Q: Which surface of the target does this binder cover? The target is a DUF6176 family protein from Halobacteria, and the binder is a nanobody, numbered sequentially along its chain.
Target sequence: MVDAILSKRRVDPEKVDQLRDYFDSLDDRQELFERGLDLEEVYTEAAFLQDDGEGPVLYYYIEQSDDFPPELDREDIDDQDLLELSAEHEAVLNEVCLEPARNGDEERNRFETLFFASTIDRRA
Starting binder sequence: DVQLVESGGGLVQAGGSLGLSCAASGTIPKNPIKGWYRQAPGKQREMVATSSGLFMRDYADSAKGRFTISRDNAKNTVYLQMNSLKPEDTAVYYCNYEYIKKGRVIADYWGQGTQVTVSS

Predicted starting complex, target first:
Amino acid sequence: MVDAILSKRRVDPEKVDQLRDYFDSLDDRQELFERGLDLEEVYTEAAFLQDDGEGPVLYYYIEQSDDFPPELDREDIDDQDLLELSAEHEAVLNEVCLEPARNGDEERNRFETLFFASTIDRRA
Amino acid sequence: DVQLVESGGGLVQAGGSLGLSCAASGTIPKNPIKGWYRQAPGKQREMVATSSGLFMRDYADSAKGRFTISRDNAKNTVYLQMNSLKPEDTAVYYCNYEYIKKGRVIADYWGQGTQVTVSS
Repeated sequence: MVDAILSKRRVDPEKVDQLRDYFDSLDDRQELFERGLDLEEVYTEAAFLQDDGEGPVLYYYIEQSDDFPPELDREDIDDQDLLELSAEHEAVLNEVCLEPARNGDEERNRFETLFFASTIDRRA
Repeated sequence: DVQLVESGGGLVQAGGSLGLSCAASGTIPKNPIKGWYRQAPGKQREMVATSSGLFMRDYADSAKGRFTISRDNAKNTVYLQMNSLKPEDTAVYYCNYEYIKKGRVIADYWGQGTQVTVSS
């Protein structure tokens, strides 16, 4: 089974170009990024940006295995290029967003998933 | 049921460091978002750091650059390394495992908390 997840984070208006530049850079590193997805048992990751009238908002969509995350620890990963990319990804999002992906006890930034269907078989 | 037990709290001088641990036991379902939260007297509980997946860690602005969340899944343990501590970091620190399905919290487990006191 697949767990489809949508979340959002408010972006610092002064750092939108930094966010765009980072995601543009991933075009040249797509195979590396996809190796990270395979390792995490994530099937799809997509990021969207839209101004909601109060400023820029990053929307993040993930389709992951029900077994996510795998039992592998980050410390056991030998792929240094992947570890560097993941650290960059983490650092950029933490730098450009005005809020973490999660805020305290409130679920303001997570959407309820009403429906998911796909013609792609993702069972192992 | 998941049981969470924090340890490592205590008294430390400003500028010092402290490492917190959270041991999880019982029947532990897969796919938690693991987190550290804190509550100072008279304040609402606030997120400090969370870890999800293999790679993603998020930090509150007050923690960025000073605190690091990490984990050891083989030991069912999550850690919070706190450096450059300030008196405003004084709080009870709570460990949290949160389980989400279709964007809804389906289970939410909390430890009893560990006191961190930062003196000048």

A: It covers a patch built from helices and loops, with R9 contributed by a strand. One part is greasy, with L39, I77 and L82 beside the acidic E40. Around it run an acidic loop from D67 to D73, a helix edge with E90, L93 and N94, and a region carrying R102, R110 and E112. In the starting binder, CDR2 does much of the work: L54 and F55 sit on the greasy part, and R57 pairs with the target's E90. CDR1 meets F68 and P69, while CDR3 faces R110, E112 and T113. All of this, and every binding outcome below, is predicted from modelled complexes of the two proteins, not measured.

Q: Start with D58 in CDR2, which forms a salt bridge with the target's R9 and packs on P100. Which direction does binding move with D58Y?

A: Upward, by prediction, so D58Y is carried forward. Y58 gives up the salt bridge but still packs on the target's R9, and the neighbouring Y59 gains a backbone hydrogen bond to N94. The likely reason is that a broad aromatic ring covers the arginine's side chain well.

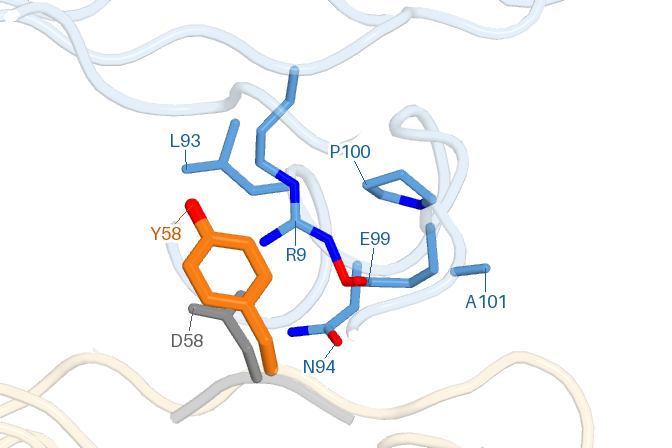
Close-up of D58Y, with the old side chain in gray, the new one in orange and target residues including R9, L93 and N94 in blue. Dashes in these pictures mark polar contacts in a single prediction; the description keeps to bonds found in a majority of the models.

Q: Next, K30R and S52N together. K30, in CDR1, hydrogen-bonds to the backbone of the target's D67; S52, in CDR2, has no steady contact. Is it correct to say that this variant outperforms the best design so far?

A: Correct; it is predicted to outperform it, and both mutations are kept. R30 hydrogen-bonds to the backbone of the target's D67 and P69 and packs on D67, while N52 only grazes E40 and F68. Arginine keeps the positive charge that suits this acidic loop, which may help, but the two mutations aren't separated.

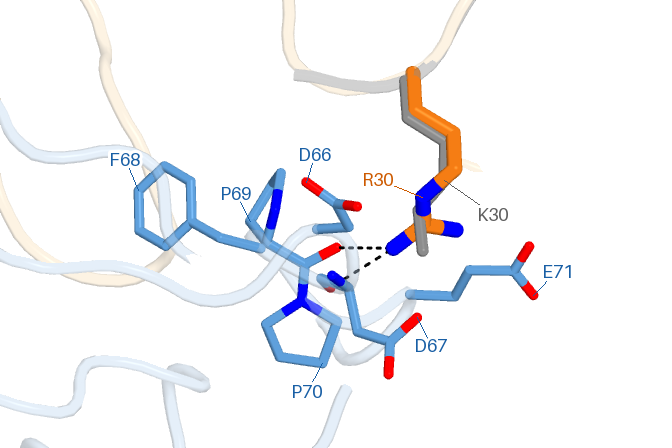
Close-up of K30R beside the target's D67, F68 and P69.

Q: Now Y58Q with Y59F, both in CDR2. Y58 packs on the target's R9, and Y59 makes its backbone hydrogen bond to N94. Does the pair give the target a stronger partner than the best design so far?

A: No, a weaker one, according to the prediction, so both tyrosines stay. Q58 still packs on R9 and F59 keeps the backbone bond to N94, but the binder's M56 loses its packing on L93. Glutamine lacks an aromatic face, which may matter here, though the pair can't be pulled apart.

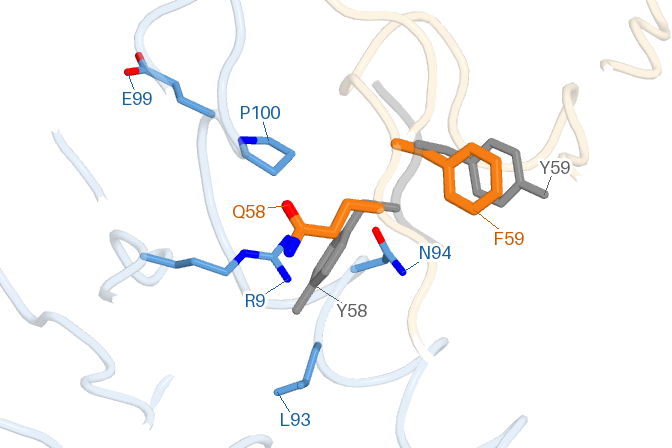
Close-up of Y58Q and Y59F near the target's R9, L93 and N94.

Q: What about R30L, I33V and Y59F? R30 holds the backbone of the target's D67 and P69 and packs on D67, I33 in CDR1 only brushes R110, and Y59 has its backbone bond to N94. How does binding shift, if at all?

A: It is predicted to shift downward, and the best design so far is unchanged. L30 merely skims the target's D66, V33 touches nothing steadily, and F59 keeps the backbone bond. Elsewhere, the binder's E46 gains a salt bridge with R102, while R71 loses one with D73. Leucine can't offer the charge or hydrogen bonds of arginine, a plausible part of the loss.

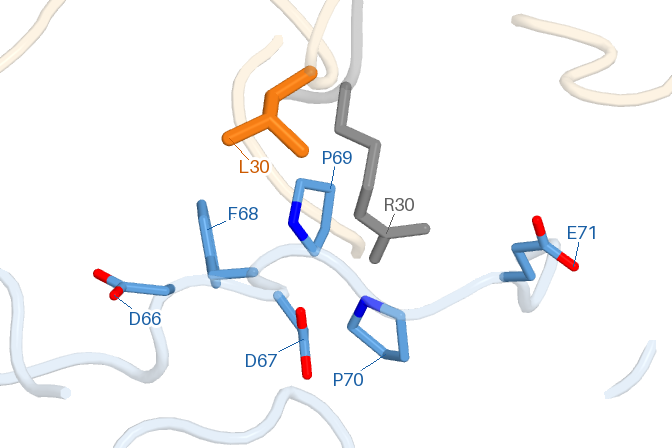
Close-up of R30L beside the target's D66, D67 and P69.

Q: Then R30S, G53L and F55L. R30 has the loop contacts just described. In CDR2, G53 lies lightly against the target's E40, F68 and P69, while F55 packs on E40, I77, L82 and S86 and makes a backbone hydrogen bond to R74. Which direction does binding move?

A: Sharply downward, by prediction, so none of the three is adopted. The model doesn't settle on a reliable way for this variant to sit on the target, so there are no new contacts to interpret. Serine loses arginine's charge and leucine loses phenylalanine's ring, but the blame can't be divided.

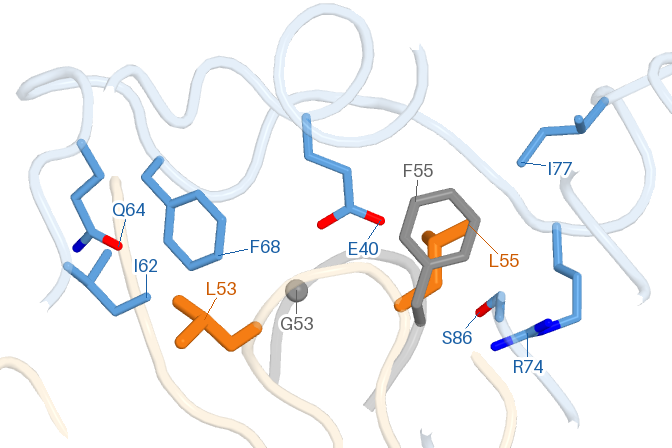
Close-up of G53L and F55L near the target's E40, F68, R74 and I77.

Q: Consider G53L again, this time with V105I. G53 has the same light contacts, and V105, in CDR3, packs on the target's E107. Does this variant outperform the best design so far?

A: Incorrect, if that is the claim; it is predicted to underperform, and G53 and V105 remain. L53 actually packs on L39, E40, L72, D73, R74 and I77 of the target, but I105 has no steady contact. The whole binder also shifts, and R30 loses its hold on D67 and P69. The added bulk at 53 may force that shift, so local greasy contact seems not to pay for it.

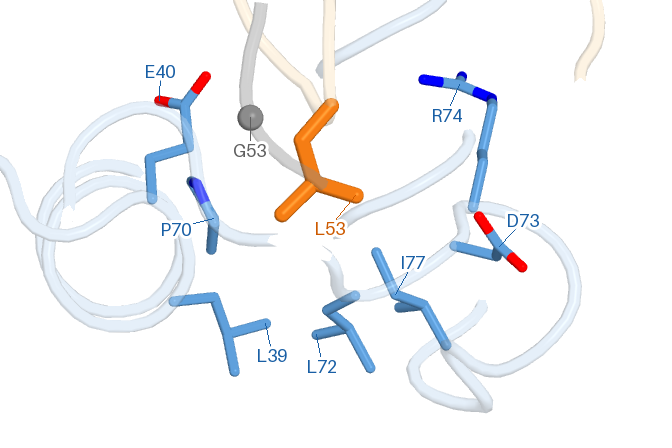
Close-up of G53L, with the old binder laid onto the new pose, near the target's L39, E40, L72 and I77.

Q: How about N31M with Y58T? N31, in CDR1, packs on the target's F68 and P69, and Y58 on R9. Is the result a stronger partner for the target?

A: No, the prediction makes it a weaker one, and neither mutation is kept. M31 still packs on P69 but not F68, and T58 only grazes R9 and N94. New contacts from the binder's L54 to D73 and K101 to D66 don't rescue it. Threonine is probably too small to cover R9 as tyrosine does.

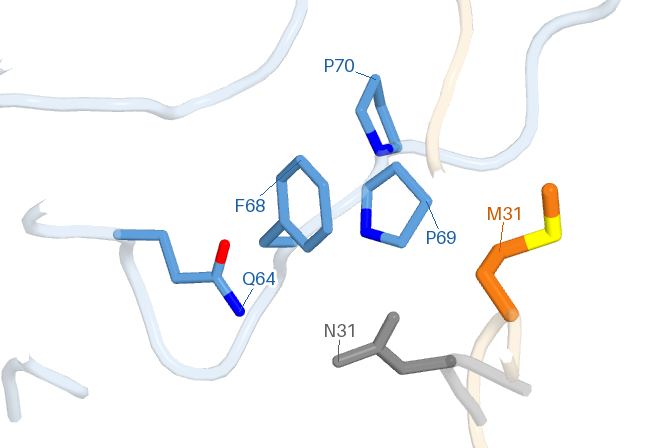
Close-up of N31M near the target's F68, P69 and P70.

Q: I100P is a single mutation in CDR3, where I100 packs on the target's R110. How does binding shift, if at all?

A: The predicted shift is downward, so I100 stays. P100 barely reaches R110. Because the mutation stands alone, the loss belongs to it, even though N31, N52 and K64 of the binder gain contacts elsewhere. Proline's smaller, more rigid side chain may simply cover R110 less well.

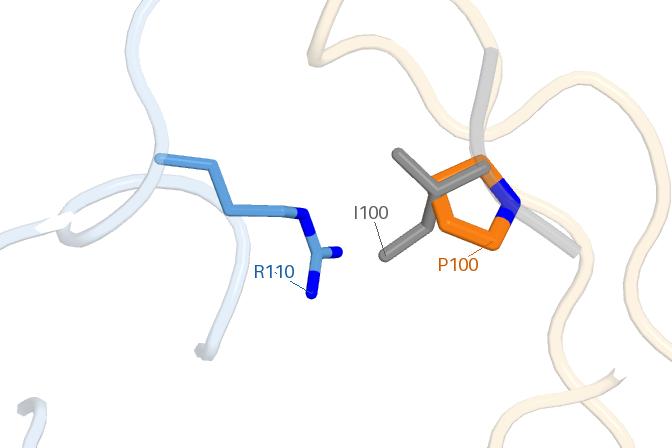
Close-up of I100P beside the target's R110.

Q: Next come N31I, L54Y and I100Q. N31 packs on the target's F68 and P69, and I100 on R110. L54, in CDR2, packs on L39, E40, P70 and L72, with backbone hydrogen bonds to E40 and R74. Which direction does binding move?

A: Down, and by a large margin in the prediction; the best design so far stands. No dependable pose emerges, so the new side chains' contacts can't be read. Tyrosine is bulkier and more polar than leucine, which may suit the greasy site at 54 poorly, but all three mutations share the result.

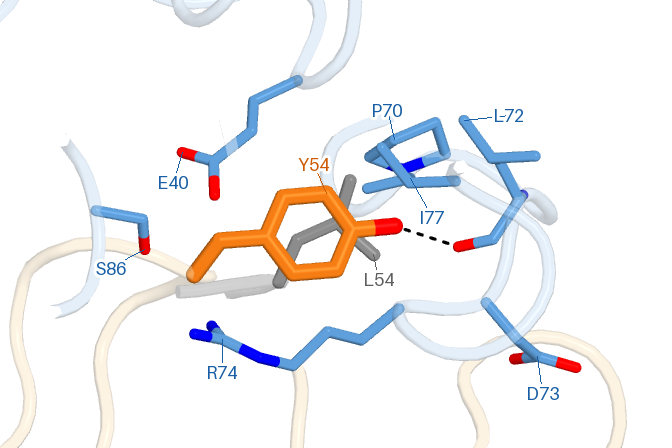
Close-up of L54Y near the target's E40, P70, L72 and I77.

Q: Now P32A, Y99V and V105T. P32 in CDR1 and Y99 in CDR3 have no steady target contact, while V105 packs on the target's E107. Is it correct that this variant outperforms the best design so far?

A: Correct, as far as the prediction goes, and all three are carried forward. A32 and V99 still make no steady contact, while T105 hydrogen-bonds to the target's R110. R30 now packs on P69 and E71 instead of D67. A polar side chain among charged residues is a reasonable explanation at 105, but the contacts don't show what the other two contribute.

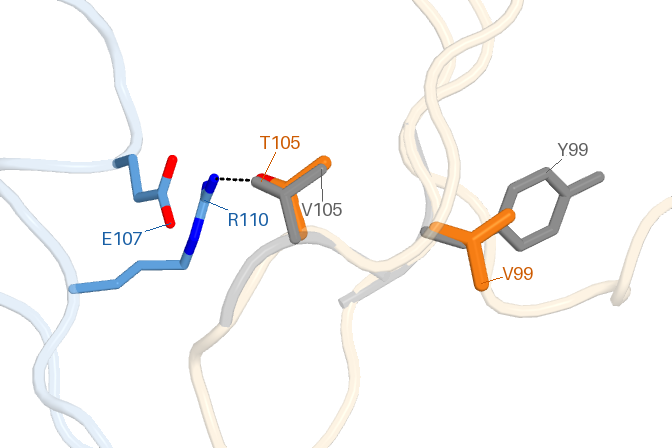
Close-up of Y99V and V105T near the target's E107 and R110.

Q: Try F55L with T105G. F55 packs on the target's E40, I77, L82 and S86 and has its backbone bond to R74; T105 hydrogen-bonds to R110. Does the target get a stronger partner?

A: No, a much weaker one is predicted, so F55 and T105 stay. L55 keeps backbone hydrogen bonds and packs on E40 and S86, but no longer on I77 or L82. G105 only skims E112, and the binder's K102 and R104 lose their contacts with T113 and E112. Leucine probably fills the greasy site less fully than phenylalanine, though T105G may also contribute.

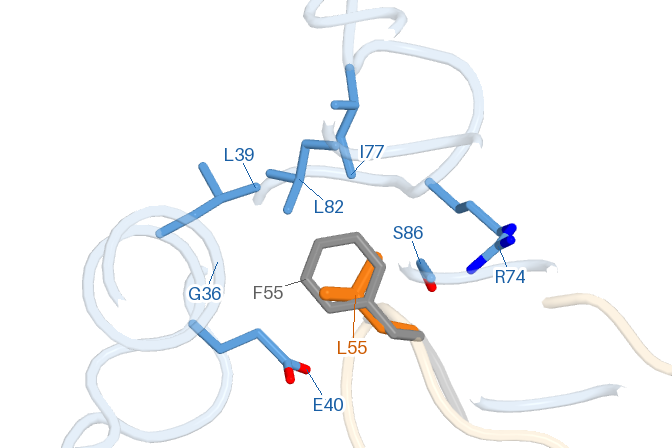
Close-up of F55L near the target's E40, I77, L82 and S86.

Q: What of N31V with Y58L? N31 now packs on the target's F68, and Y58 on R9 and L93. How does binding shift, if at all?

A: It is expected to shift downward, and the best design so far is retained. V31 keeps F68, but L58 only brushes R9 and N94, and T105 loses its bond to R110. Leucine is greasy but not aromatic, so greasiness alone seems not to replace tyrosine at 58.

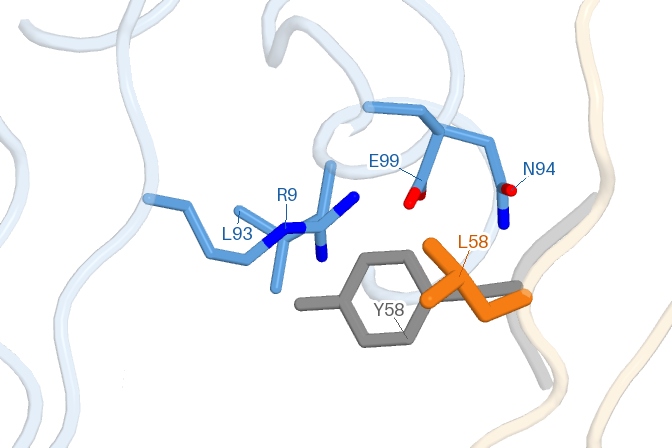
Close-up of Y58L near the target's R9, L93 and N94.

Q: Then Y58W with R104H. Y58 has those same contacts, and R104, in CDR3, packs on the target's E112 and forms a salt bridge with it. Which direction does binding move?

A: Upward in the prediction, so both mutations join the best design so far. W58 packs on R9, L93, N94 and C97 of the target. H104 still packs on E112 but without the salt bridge. Tryptophan's larger aromatic surface is the likelier source of the gain, although the pair isn't separated.

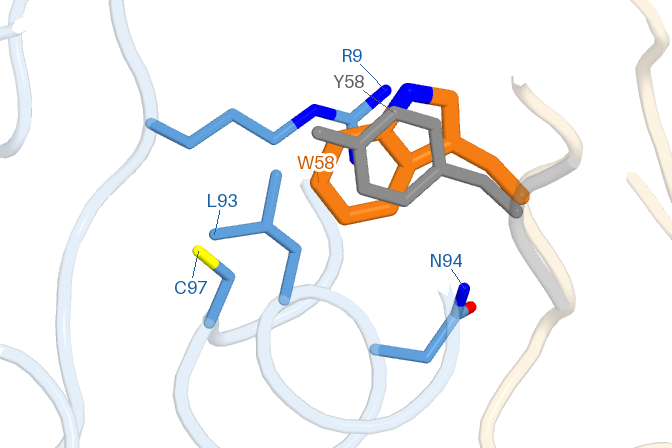
Close-up of Y58W near the target's R9, L93, N94 and C97.

Q: Now G53I with L54N. G53 lightly touches the target's E40, F68 and P69; L54 packs on L39, E40, L72, D73 and I77 and has a backbone hydrogen bond to E40. Does this variant outperform the best design so far?

A: Incorrect; it is predicted to fall far short, and G53 and L54 are kept. I53 only skims Q64 and P69, N54 only E40 and I62. The binder shifts, and the salt bridges from R30 to E71 and E46 to R102 disappear. Polar asparagine is a poor match for the greasy surface under L54, which probably contributes.

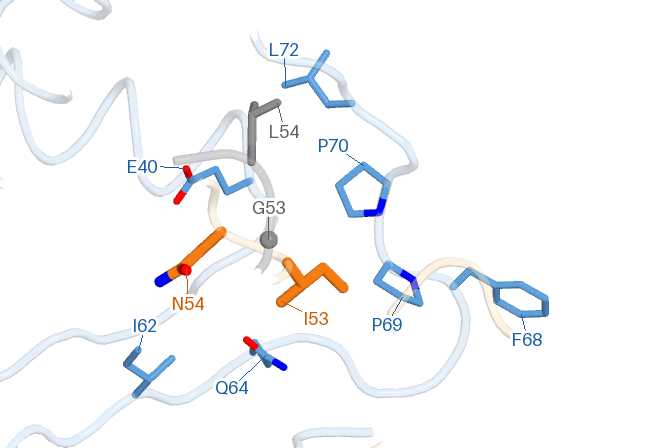
Close-up of G53I and L54N near the target's E40, I62, F68 and P69.

Q: Last, L54Y, R57G and G103L. L54 has the contacts just listed. R57, in CDR2, packs on the target's R74 and E90, with a salt bridge to E90 and backbone hydrogen bonds to E90 and N94. G103, in CDR3, lies lightly against R110 to T113. Is this a stronger partner?

A: No, the prediction is for a far weaker one, and nothing is adopted. Again the model finds no trustworthy pose, so no new contacts can be described. Glycine removes the charge that pairs with E90, a likely cost, but the three mutations can't be told apart.

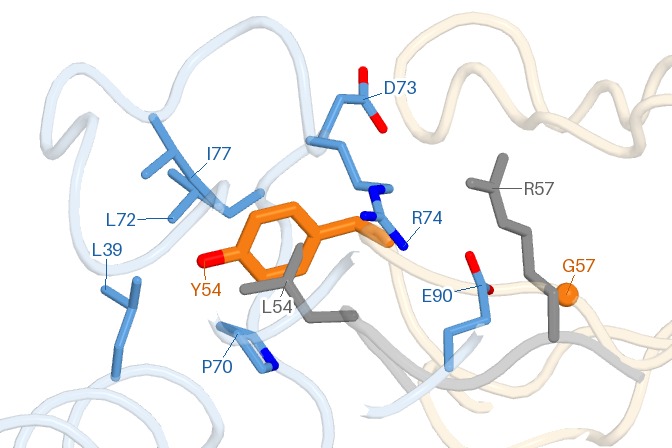
Close-up of L54Y and R57G, with the variant laid onto the earlier design's pose, near the target's L72, D73, R74 and E90.

Q: So which design is the overall best?

A: The one that gained Y58W and R104H. It also carries K30R, S52N, P32A, Y99V and V105T, and it is predicted to bind far better than the starting design.
Final binder sequence: DVQLVESGGGLVQAGGSLGLSCAASGTIPRNAIKGWYRQAPGKQREMVATSNGLFMRWYADSAKGRFTISRDNAKNTVYLQMNSLKPEDTAVYYCNYEVIKKGHTIADYWGQGTQVTVSS

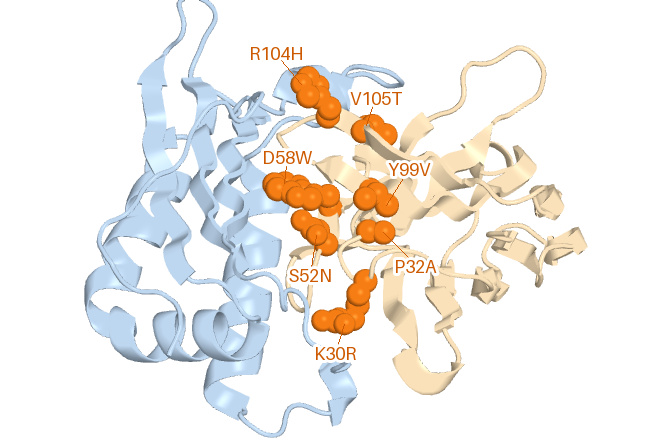
The whole final complex, with the target in pale blue, the binder in pale orange and the side chains that differ from the start as orange spheres.

Q: What, then, does this target want from a binder?

A: The predictions favor a large aromatic at binder position 58, against the target's R9 and L93. Tyrosine beats aspartate on its own, and tryptophan does better still alongside R104H; glutamine, threonine and leucine all fall short, each in company. At 30, they favor a positive charge facing the acidic loop, arginine above all, over leucine or serine.

In CDR2, keep leucine at 54 and phenylalanine at 55 for the greasy site around L39, I77 and L82, and R57 for E90. Keep glycine at 53, since leucine and isoleucine there come only with losses. N31 is best left alone, as methionine, isoleucine and valine all appear in weaker variants. In CDR3, isoleucine at 100 suits R110 better than proline does, and threonine at 105 looks preferable to valine, isoleucine or glycine.

Apart from D58Y and I100P, these lessons come from mutations made together, so they are leanings, not proofs. What to avoid is bulk at 53, polar or oversized side chains at 54, and losing the ring at 55 or 58.